Target, the bacterial transcriptional antiterminator Rof: MVKEADGYQPIDCALHDELLARATLRRPVELSYLDEANEERTVRGRIVDVFARDRAEYLRLEGGLEVRLDKLTRLDGEKVR
Parent sequence at the start, a nanobody (VHH): QVQLVESGGGSVQAGGSLRLSCAASGRTDNLPGVAWFRQAPGKERENVAVIEWDGTSTYYAESVKGRFTISRDNAKNTVYLQMNSLKPEDTAVYYCAAALFWYEDGFRASDAAYWGQGTQVTVSS

Backbone model:
């Protein structure tokens, strides 16, 4: 099975599908994530994109905030890790 | 792309009530939050209340809790601030602001994407 060279583990496929659905519906979401200082932040906004960059996956909120998906801790109040 | 227009300001005696309106036009169906701010002479602009566009969450500054109520009417694309038990220290220009996203620990003025022109509220003793 994968080693440290493949240490990034994609998020659950169900979560990924849920994020794509939220992006399609353009409804506000509440999400929590670990920022660059490893501190949990909670933000509200609309997901406008879910995309891959440099072998990692991200979401973008309207207004420009980007969050790496493996940093998410909650979506609409529910733990996702 | 979004215009915000405040109305409902005016003069009132202490203990009175006023209802401010913030009418939104343009691309309003995607705004996640709308806030009221106020700025008294010589003071910094402060957040007074915030409401999500779908109406599910609200926030109030401690100085107005129990006296002010933020609400919205989606059919009219309008957010209201009902101000009761007004005090002279509530005297300020009140501004409507909208954000595309905001953090739960506060809607800061720097997070606003759009601002209204302001409406004066004057509370006399």
């Amino acid at each position: 099975m994968v080693k440290e060279a493949d240490g990034y583990q994609p998020i659950d496929c169900a979560l990924h599908d849920e994020l794509l659905a939220r992006a399609t519906l353009r409804r506000p979401v509440e999400l929590s994530y670990l920022d660059e200082a490893n501190e949990e932040r909670t933000v509200r906004g609309r997901i406008v994109d879910v995309f891959a960059r440099d072998r990692a996956e991200y979401l973008r909120l309207e207004g420009g905030l980007e969050v790496r998906l493996d940093k998410l801790t909650r979506l609409d109040g529910e733990k996702v890790r | 792309q979004v215009q915000l227009v405040e109305s409902g300001g005016g003069s009132v005696q202490a203990g009175g009530s006023l209802r401010l309106s913030c009418a939104a036009s343009g691309r309003t169906d995607n705004l996640p939050g709308v806030a009221w701010f106020r700025q008294a002479p010589g003071k910094e602009r402060e957040n007074v209340a915030v409401i999500e566009w779908d109406g599910t969450s609200t926030y109030y500054a401690e100085s107005v809790k129990g006296r002010f109520t933020i609400s919205r009417d989606n059919a009219k694309n309008t957010v209201y601030l009902q101000m009761n038990s007004l005090k002279p220290e509530d005297t300020a220009v009140y501004y409507c602001a909208a954000a595309l996203f905001w953090y739960e620990d506060g809607f800061r003025a720097s997070d606003a994407a759009y601002w209204g022109q302001g409406t004066q509220v004057t509370v006399s003793s």

Rof is known for inhibiting the transcription termination factor Rho. Residues are numbered sequentially along each chain as shown, not by an antibody scheme. Every effect described here rests on how a structure prediction model rated the interface; the structures are computed as well, and nothing was measured.

The nanobody sat on a strand of Rof running from Arg41 to Gly45 and on the nearby stretch from Glu62 to Leu65. This surface mixed positive charge (Arg41, Arg44, Arg46), acids (Glu30, Glu62) and greasy side chains (Val43, Leu65). Most binder contacts came from CDR3: Leu100 lay on Glu62 and Gly63, Phe101 on Val43, Gly63 and Leu65, Trp102 on Arg44, and Tyr103 on Tyr33, Arg41 and Val43. The backbones of Trp102 and Glu104 hydrogen-bonded to those of Arg44 and Thr42. In CDR2, Glu52 formed a salt bridge with Arg44 and Ser57 a hydrogen bond; in CDR1, Asn30 touched Arg46. Each mutant was compared with the current parent sequence, and replaced it only if predicted to bind better.

The first mutant combined p.Phe101Arg and p.Glu104His, both in CDR3, and was predicted to bind far worse than the parent sequence. Phe101 had covered target residues Val43, Gly63 and Leu65, while Glu104 had lain on Thr42, close to the like-charged Glu30. Neither new side chain could be placed reliably. A charged arginine probably suited the greasy patch poorly, but the two changes were not separated.

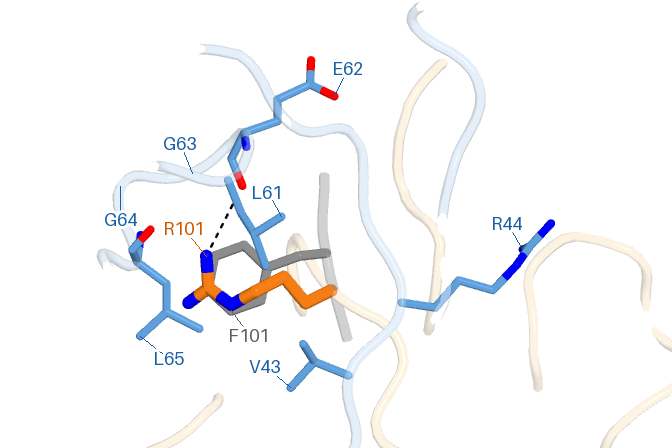
Close-up of p.Phe101Arg near target residues Val43, Gly63 and Leu65, with the old side chain in gray, the new one in orange and the target in blue. These views use one predicted model apiece and draw its polar contacts as dashes; the discussion ignores those that don't recur across predictions.

p.Phe101Arg was then paired with p.Tyr103Met. Predicted binding was strongly reduced, and the parent sequence was kept. Tyr103 had hydrogen-bonded to the target's Tyr33 and rested on Arg41 and Val43; the model gave no trustworthy position for Met103 or Arg101. Charge on the greasy patch was again a likely problem, though the share due to methionine stayed unknown.

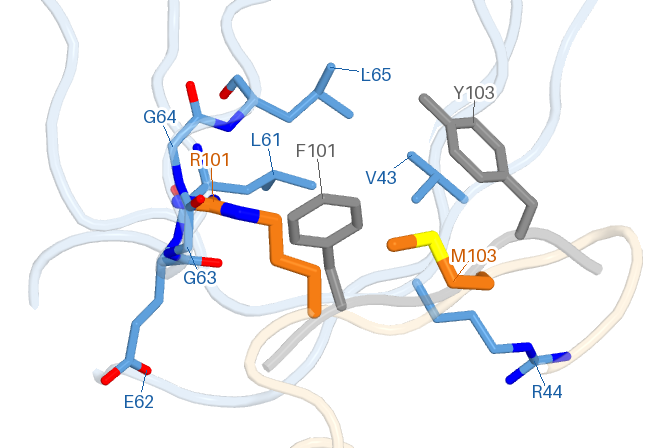
Close-up of p.Phe101Arg and p.Tyr103Met, laid onto the earlier design's pose, near target residues Val43, Gly63 and Leu65.

The single change p.Asp105Gly was predicted to impair binding. Asp105 had only grazed the target's Arg41, and Gly105 made no lasting contact. Elsewhere, Glu52 no longer packed against Arg44. Losing a negative charge near Arg41 may have contributed.

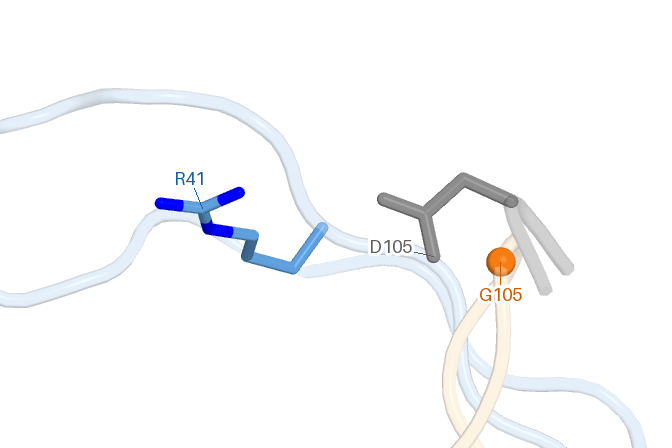
Close-up of p.Asp105Gly near target residue Arg41.

On its own, p.Tyr103Leu was predicted to be severely damaging. Tyr103 had held its hydrogen bond to Tyr33 and its packing on Arg41 and Val43, whereas Leu103 had no dependable placement. The contacts alone did not account for so large a loss.

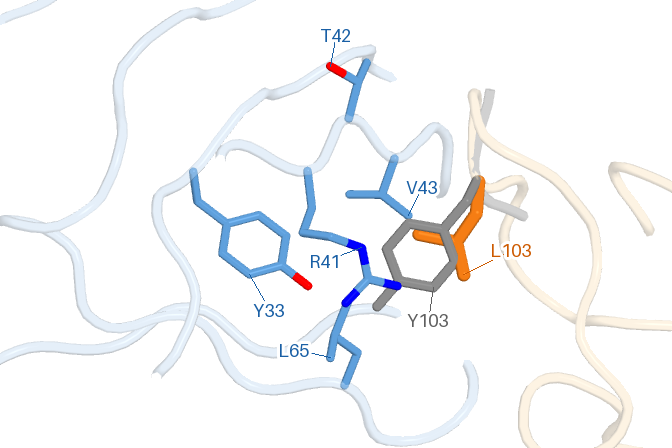
Close-up of p.Tyr103Leu near target residues Tyr33, Arg41 and Val43.

p.Tyr103Leu returned together with p.Glu52Asp in CDR2, and this mutant too was predicted to bind far worse. Glu52 had paired with the target's Arg44, but neither replacement could be located with confidence. Since the leucine had done similar harm alone, the effect of the shorter acid at 52 could not be read.

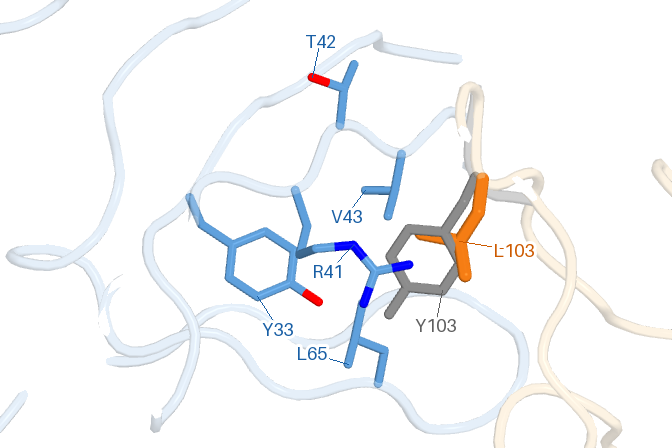
Close-up of p.Tyr103Leu, with target residues Tyr33, Arg41 and Val43 among those drawn.

With p.Asn30Lys in CDR1 and p.Glu104Trp in CDR3, predicted binding was again greatly reduced. Asn30 had packed against Arg46 and Glu104 against Thr42; the model settled on no clear position for either new residue. Lysine brought positive charge towards Arg46, a plausible cost, but the tryptophan may have mattered as much.

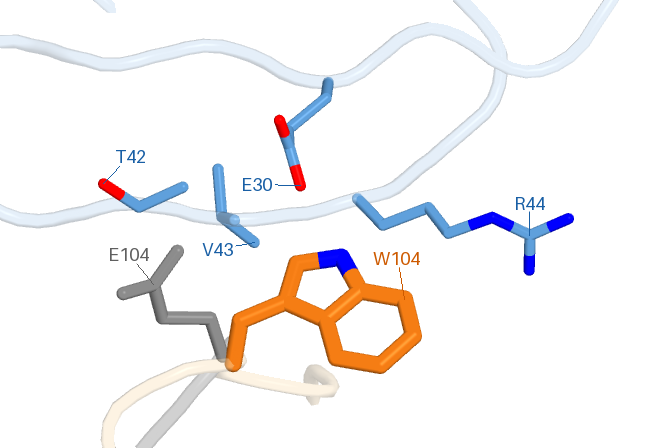
Close-up of p.Glu104Trp near target residues Glu30, Thr42 and Arg44.

p.Tyr103Arg was predicted to bind worse than the parent sequence. The tyrosine's contacts with Tyr33 and Arg41 disappeared, and Arg103 just brushed Thr42 and Val43. Phe101 also came off Val43. Repulsion between the new arginine and the target's Arg41 is a likely reason.

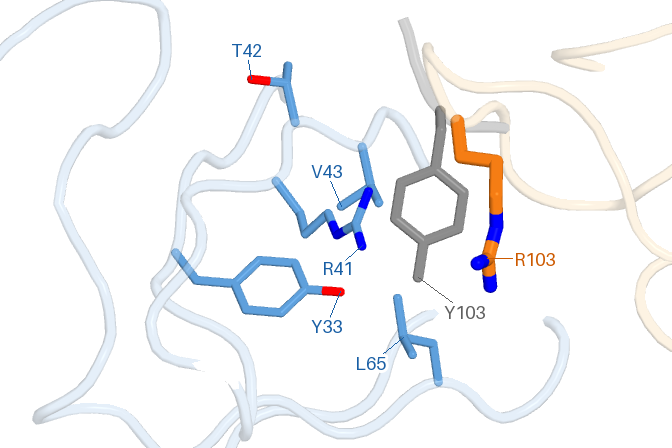
Close-up of p.Tyr103Arg near target residues Tyr33, Arg41, Thr42 and Val43.

The neighboring changes p.Trp102Phe and p.Tyr103Val were made together, and the pair was predicted to be advantageous, so this mutant became the parent sequence. Phe102 kept the backbone pairing and the packing on Arg44. Val103 kept Arg41 and Val43 but gave up Tyr33. The pose shifted: Asn30 now hydrogen-bonded to Glu62, Glu104 formed a salt bridge with Arg44, and Arg108 formed one with Asp35. Glu52 and Phe101 lost some packing. The new charge pairs may explain the gain, which cannot be assigned to either change.

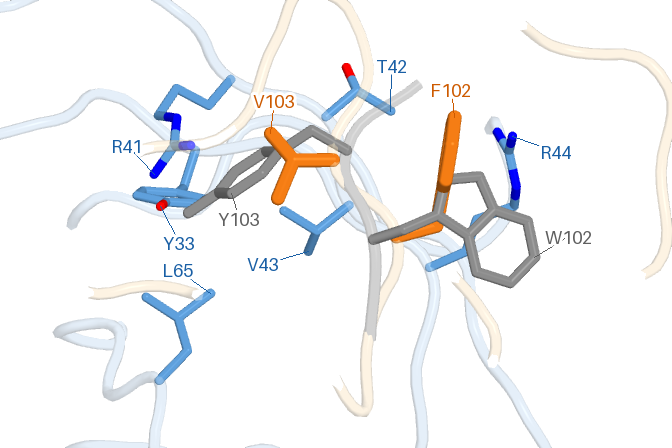
Close-up of p.Trp102Phe and p.Tyr103Val near target residues Tyr33, Arg41, Val43 and Arg44.

Next came p.Gly106Ser with p.Arg108Lys, which was predicted to be strongly damaging. Ser106 only skimmed Arg41, as Gly106 had. Arg108 had bridged to Asp35 and Glu36 on the target; Lys108, though also positive, held no steady contact. The pose moved, and the salt bridges from Glu104 to Arg44 and from Asp111 to Arg41 were lost. Those lost charge pairs probably weighed on the result, whichever change caused them.

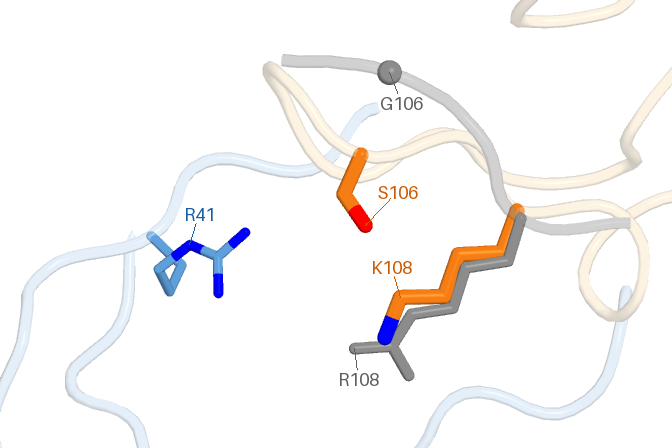
Close-up of p.Gly106Ser and p.Arg108Lys near target residue Arg41, with the old binder laid onto the new pose.

The mutant carrying p.Leu100Trp and p.Gly106Asp was also predicted to bind far worse, leaving the parent sequence in place. Leu100 had packed on Glu62 and Gly63, while Trp100 reached only Glu62. Asp106 gained a salt bridge with Arg41, yet Asn30 lost its hydrogen bond to Glu62. The bulk of tryptophan may have fitted poorly, but the pair leaves this open.

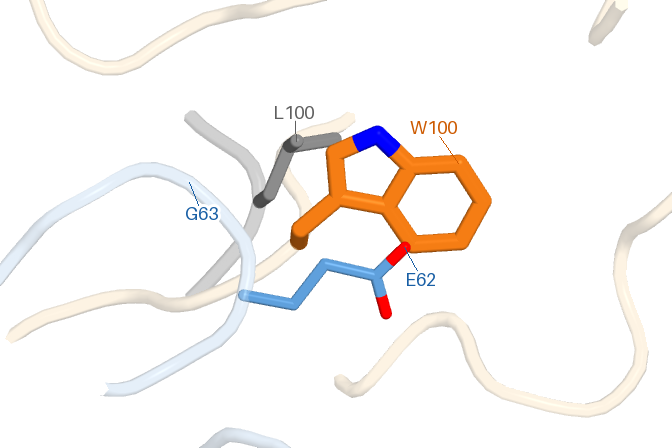
Close-up of p.Leu100Trp near target residues Glu62 and Gly63.

With p.Phe101Tyr and p.Phe102Tyr together, predicted binding was improved, and the double mutant became the parent sequence. Tyr101 stayed on Leu61, Gly63 and Leu65, and Tyr102 kept its packing and backbone pairing with Arg44. The listed contacts were identical before and after, so they do not explain the gain; the two added hydroxyls were the only chemical difference.

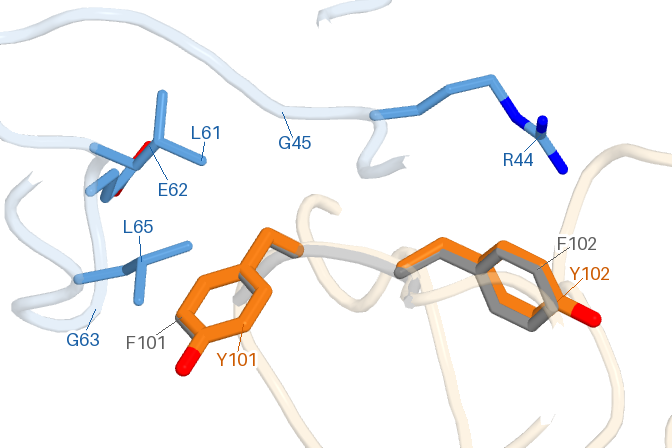
Close-up of p.Phe101Tyr and p.Phe102Tyr near target residues Arg44, Leu61, Gly63 and Leu65.

p.Leu100His was predicted to be tolerated, with binding essentially unchanged, and was not carried forward. His100 rested on Glu62 and Gly63 just as Leu100 had, which fits the neutral result.

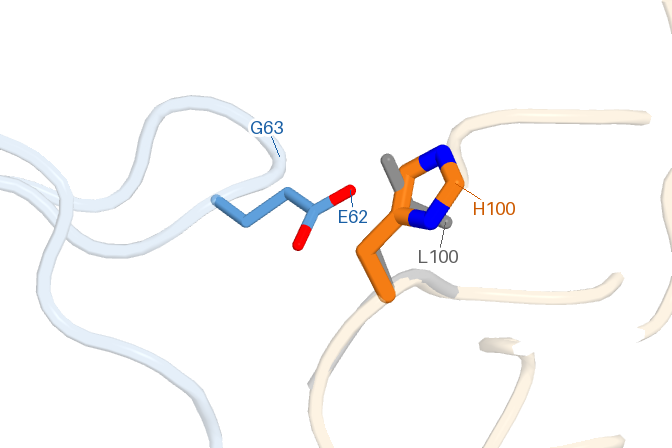
Close-up of p.Leu100His near target residues Glu62 and Gly63.

In CDR1, p.Pro32Phe was predicted to improve binding and was taken into the parent sequence. Pro32 had made no steady contact, but Phe32 packed against Pro28, Arg44, Gly45 and Arg46 of the target. A larger aromatic side chain probably covered surface that had been left open.

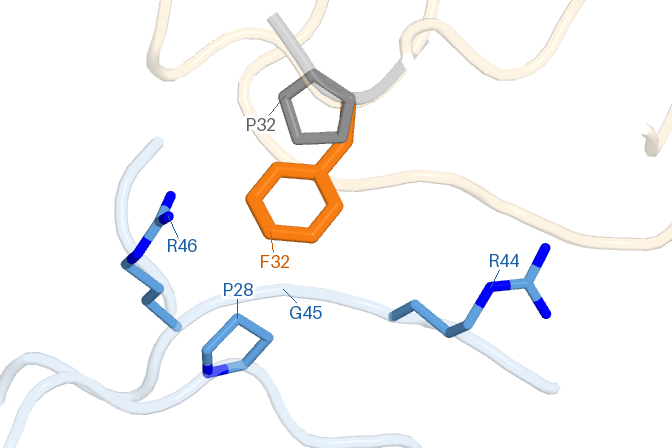
Close-up of p.Pro32Phe near target residues Pro28, Arg44, Gly45 and Arg46.

p.Tyr101His was predicted to be highly damaging. Tyr101 had covered Leu61, Gly63 and Leu65; His101 kept Leu65, picked up Val43 and lost the other two. Ser57 and Arg108 also lost their bonds to Arg44 and Asp35. The smaller, more polar ring probably suited the greasy patch less well.

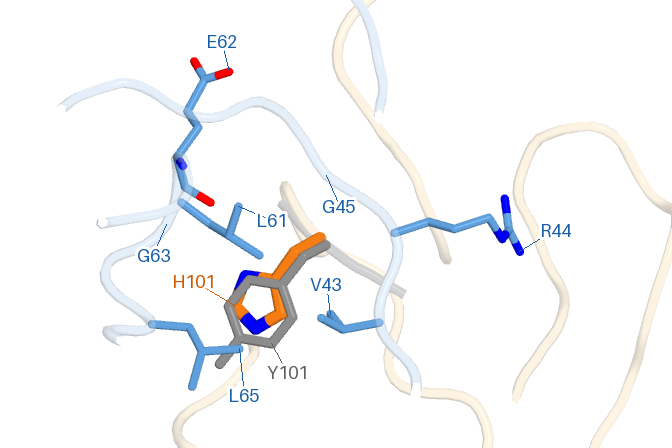
Close-up of p.Tyr101His near target residues Val43, Leu61, Gly63 and Leu65.

Two acids were altered in the mutant with p.Glu104Asp and p.Asp111Gly, and predicted binding was sharply reduced. Asp104 kept its backbone pairing with Thr42 but no longer bridged to Arg44. Gly111 could not replace Asp111's salt bridge with Arg41. Lost charge pairing is the likely reason, with the shares unresolved.

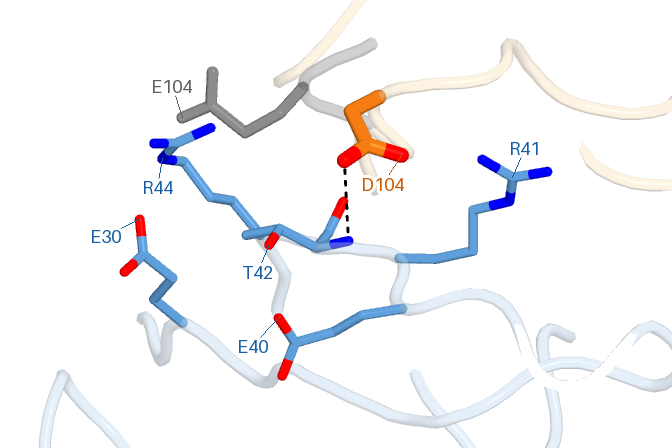
Close-up of p.Glu104Asp near target residues Glu30, Arg41, Thr42 and Arg44.

For p.Asn30Val, predicted binding was unchanged, and the parent sequence stayed as it was. Asn30's hydrogen bond to Glu62 vanished, and Val30 made only slight contact with Arg46. That bond therefore probably counted for little in the prediction.

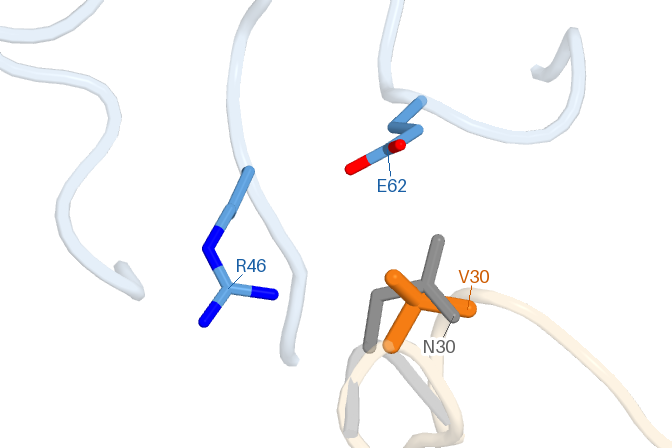
Close-up of p.Asn30Val near target residues Arg46 and Glu62.

p.Tyr102Met and p.Glu104Gln together were predicted to bind worse. Both residues kept their backbone pairing, but Met102 no longer packed on Arg44, and Gln104, being uncharged, lost the salt bridge to the same arginine. Weaker engagement of Arg44 is a reasonable explanation for the pair.

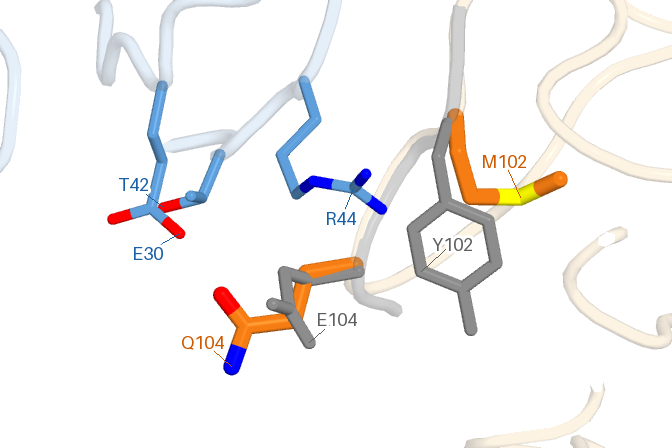
Close-up of p.Tyr102Met and p.Glu104Gln near target residues Thr42 and Arg44.

p.Asp111Pro was predicted to be severely damaging. Asp111 had formed a salt bridge with Arg41, while Pro111 had no reliable placement. Proline carries no charge to pair with that arginine, which probably contributed.

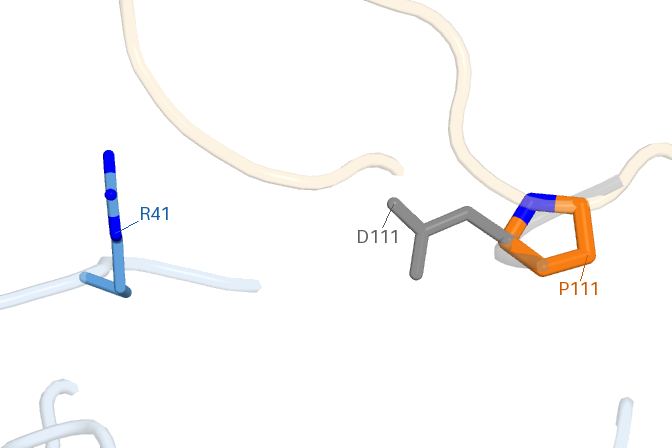
Close-up of p.Asp111Pro near target residue Arg41.

The best design was therefore the parent sequence that carried p.Pro32Phe, predicted to bind far better than the starting nanobody: QVQLVESGGGSVQAGGSLRLSCAASGRTDNLFGVAWFRQAPGKERENVAVIEWDGTSTYYAESVKGRFTISRDNAKNTVYLQMNSLKPEDTAVYYCAAALYYVEDGFRASDAAYWGQGTQVTVSS

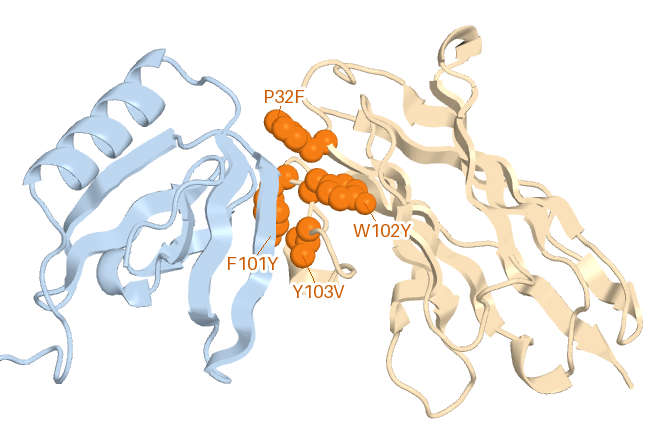
The whole final complex, with the target in pale blue, the binder in pale orange and the side chains that differ from the start as orange spheres.

For this face of Rof, the predictions favored a CDR3 that combines aromatic packing with well-placed charge. Position 101 wanted an aromatic side chain over Leu61, Gly63 and Leu65: phenylalanine and tyrosine served, histidine did not, and arginine appeared only in failed pairs. Position 102 did well with an aromatic residue on Arg44. At 103, valine worked beside a changed 102, whereas leucine and arginine failed in the original setting. Acids at 104 and 111 suited Arg44 and Arg41, with the evidence clearest at 111, where proline failed alone. Arg108 appeared valuable for reaching Asp35 and Glu36, though lysine was tried there only alongside another change. In CDR1, a large aromatic residue at 32 was favored, while 30 tolerated valine. Position 100 accepted leucine or histidine. The predictions advised against placing positive charge near the target's arginines, and against giving up the acids that pair with them.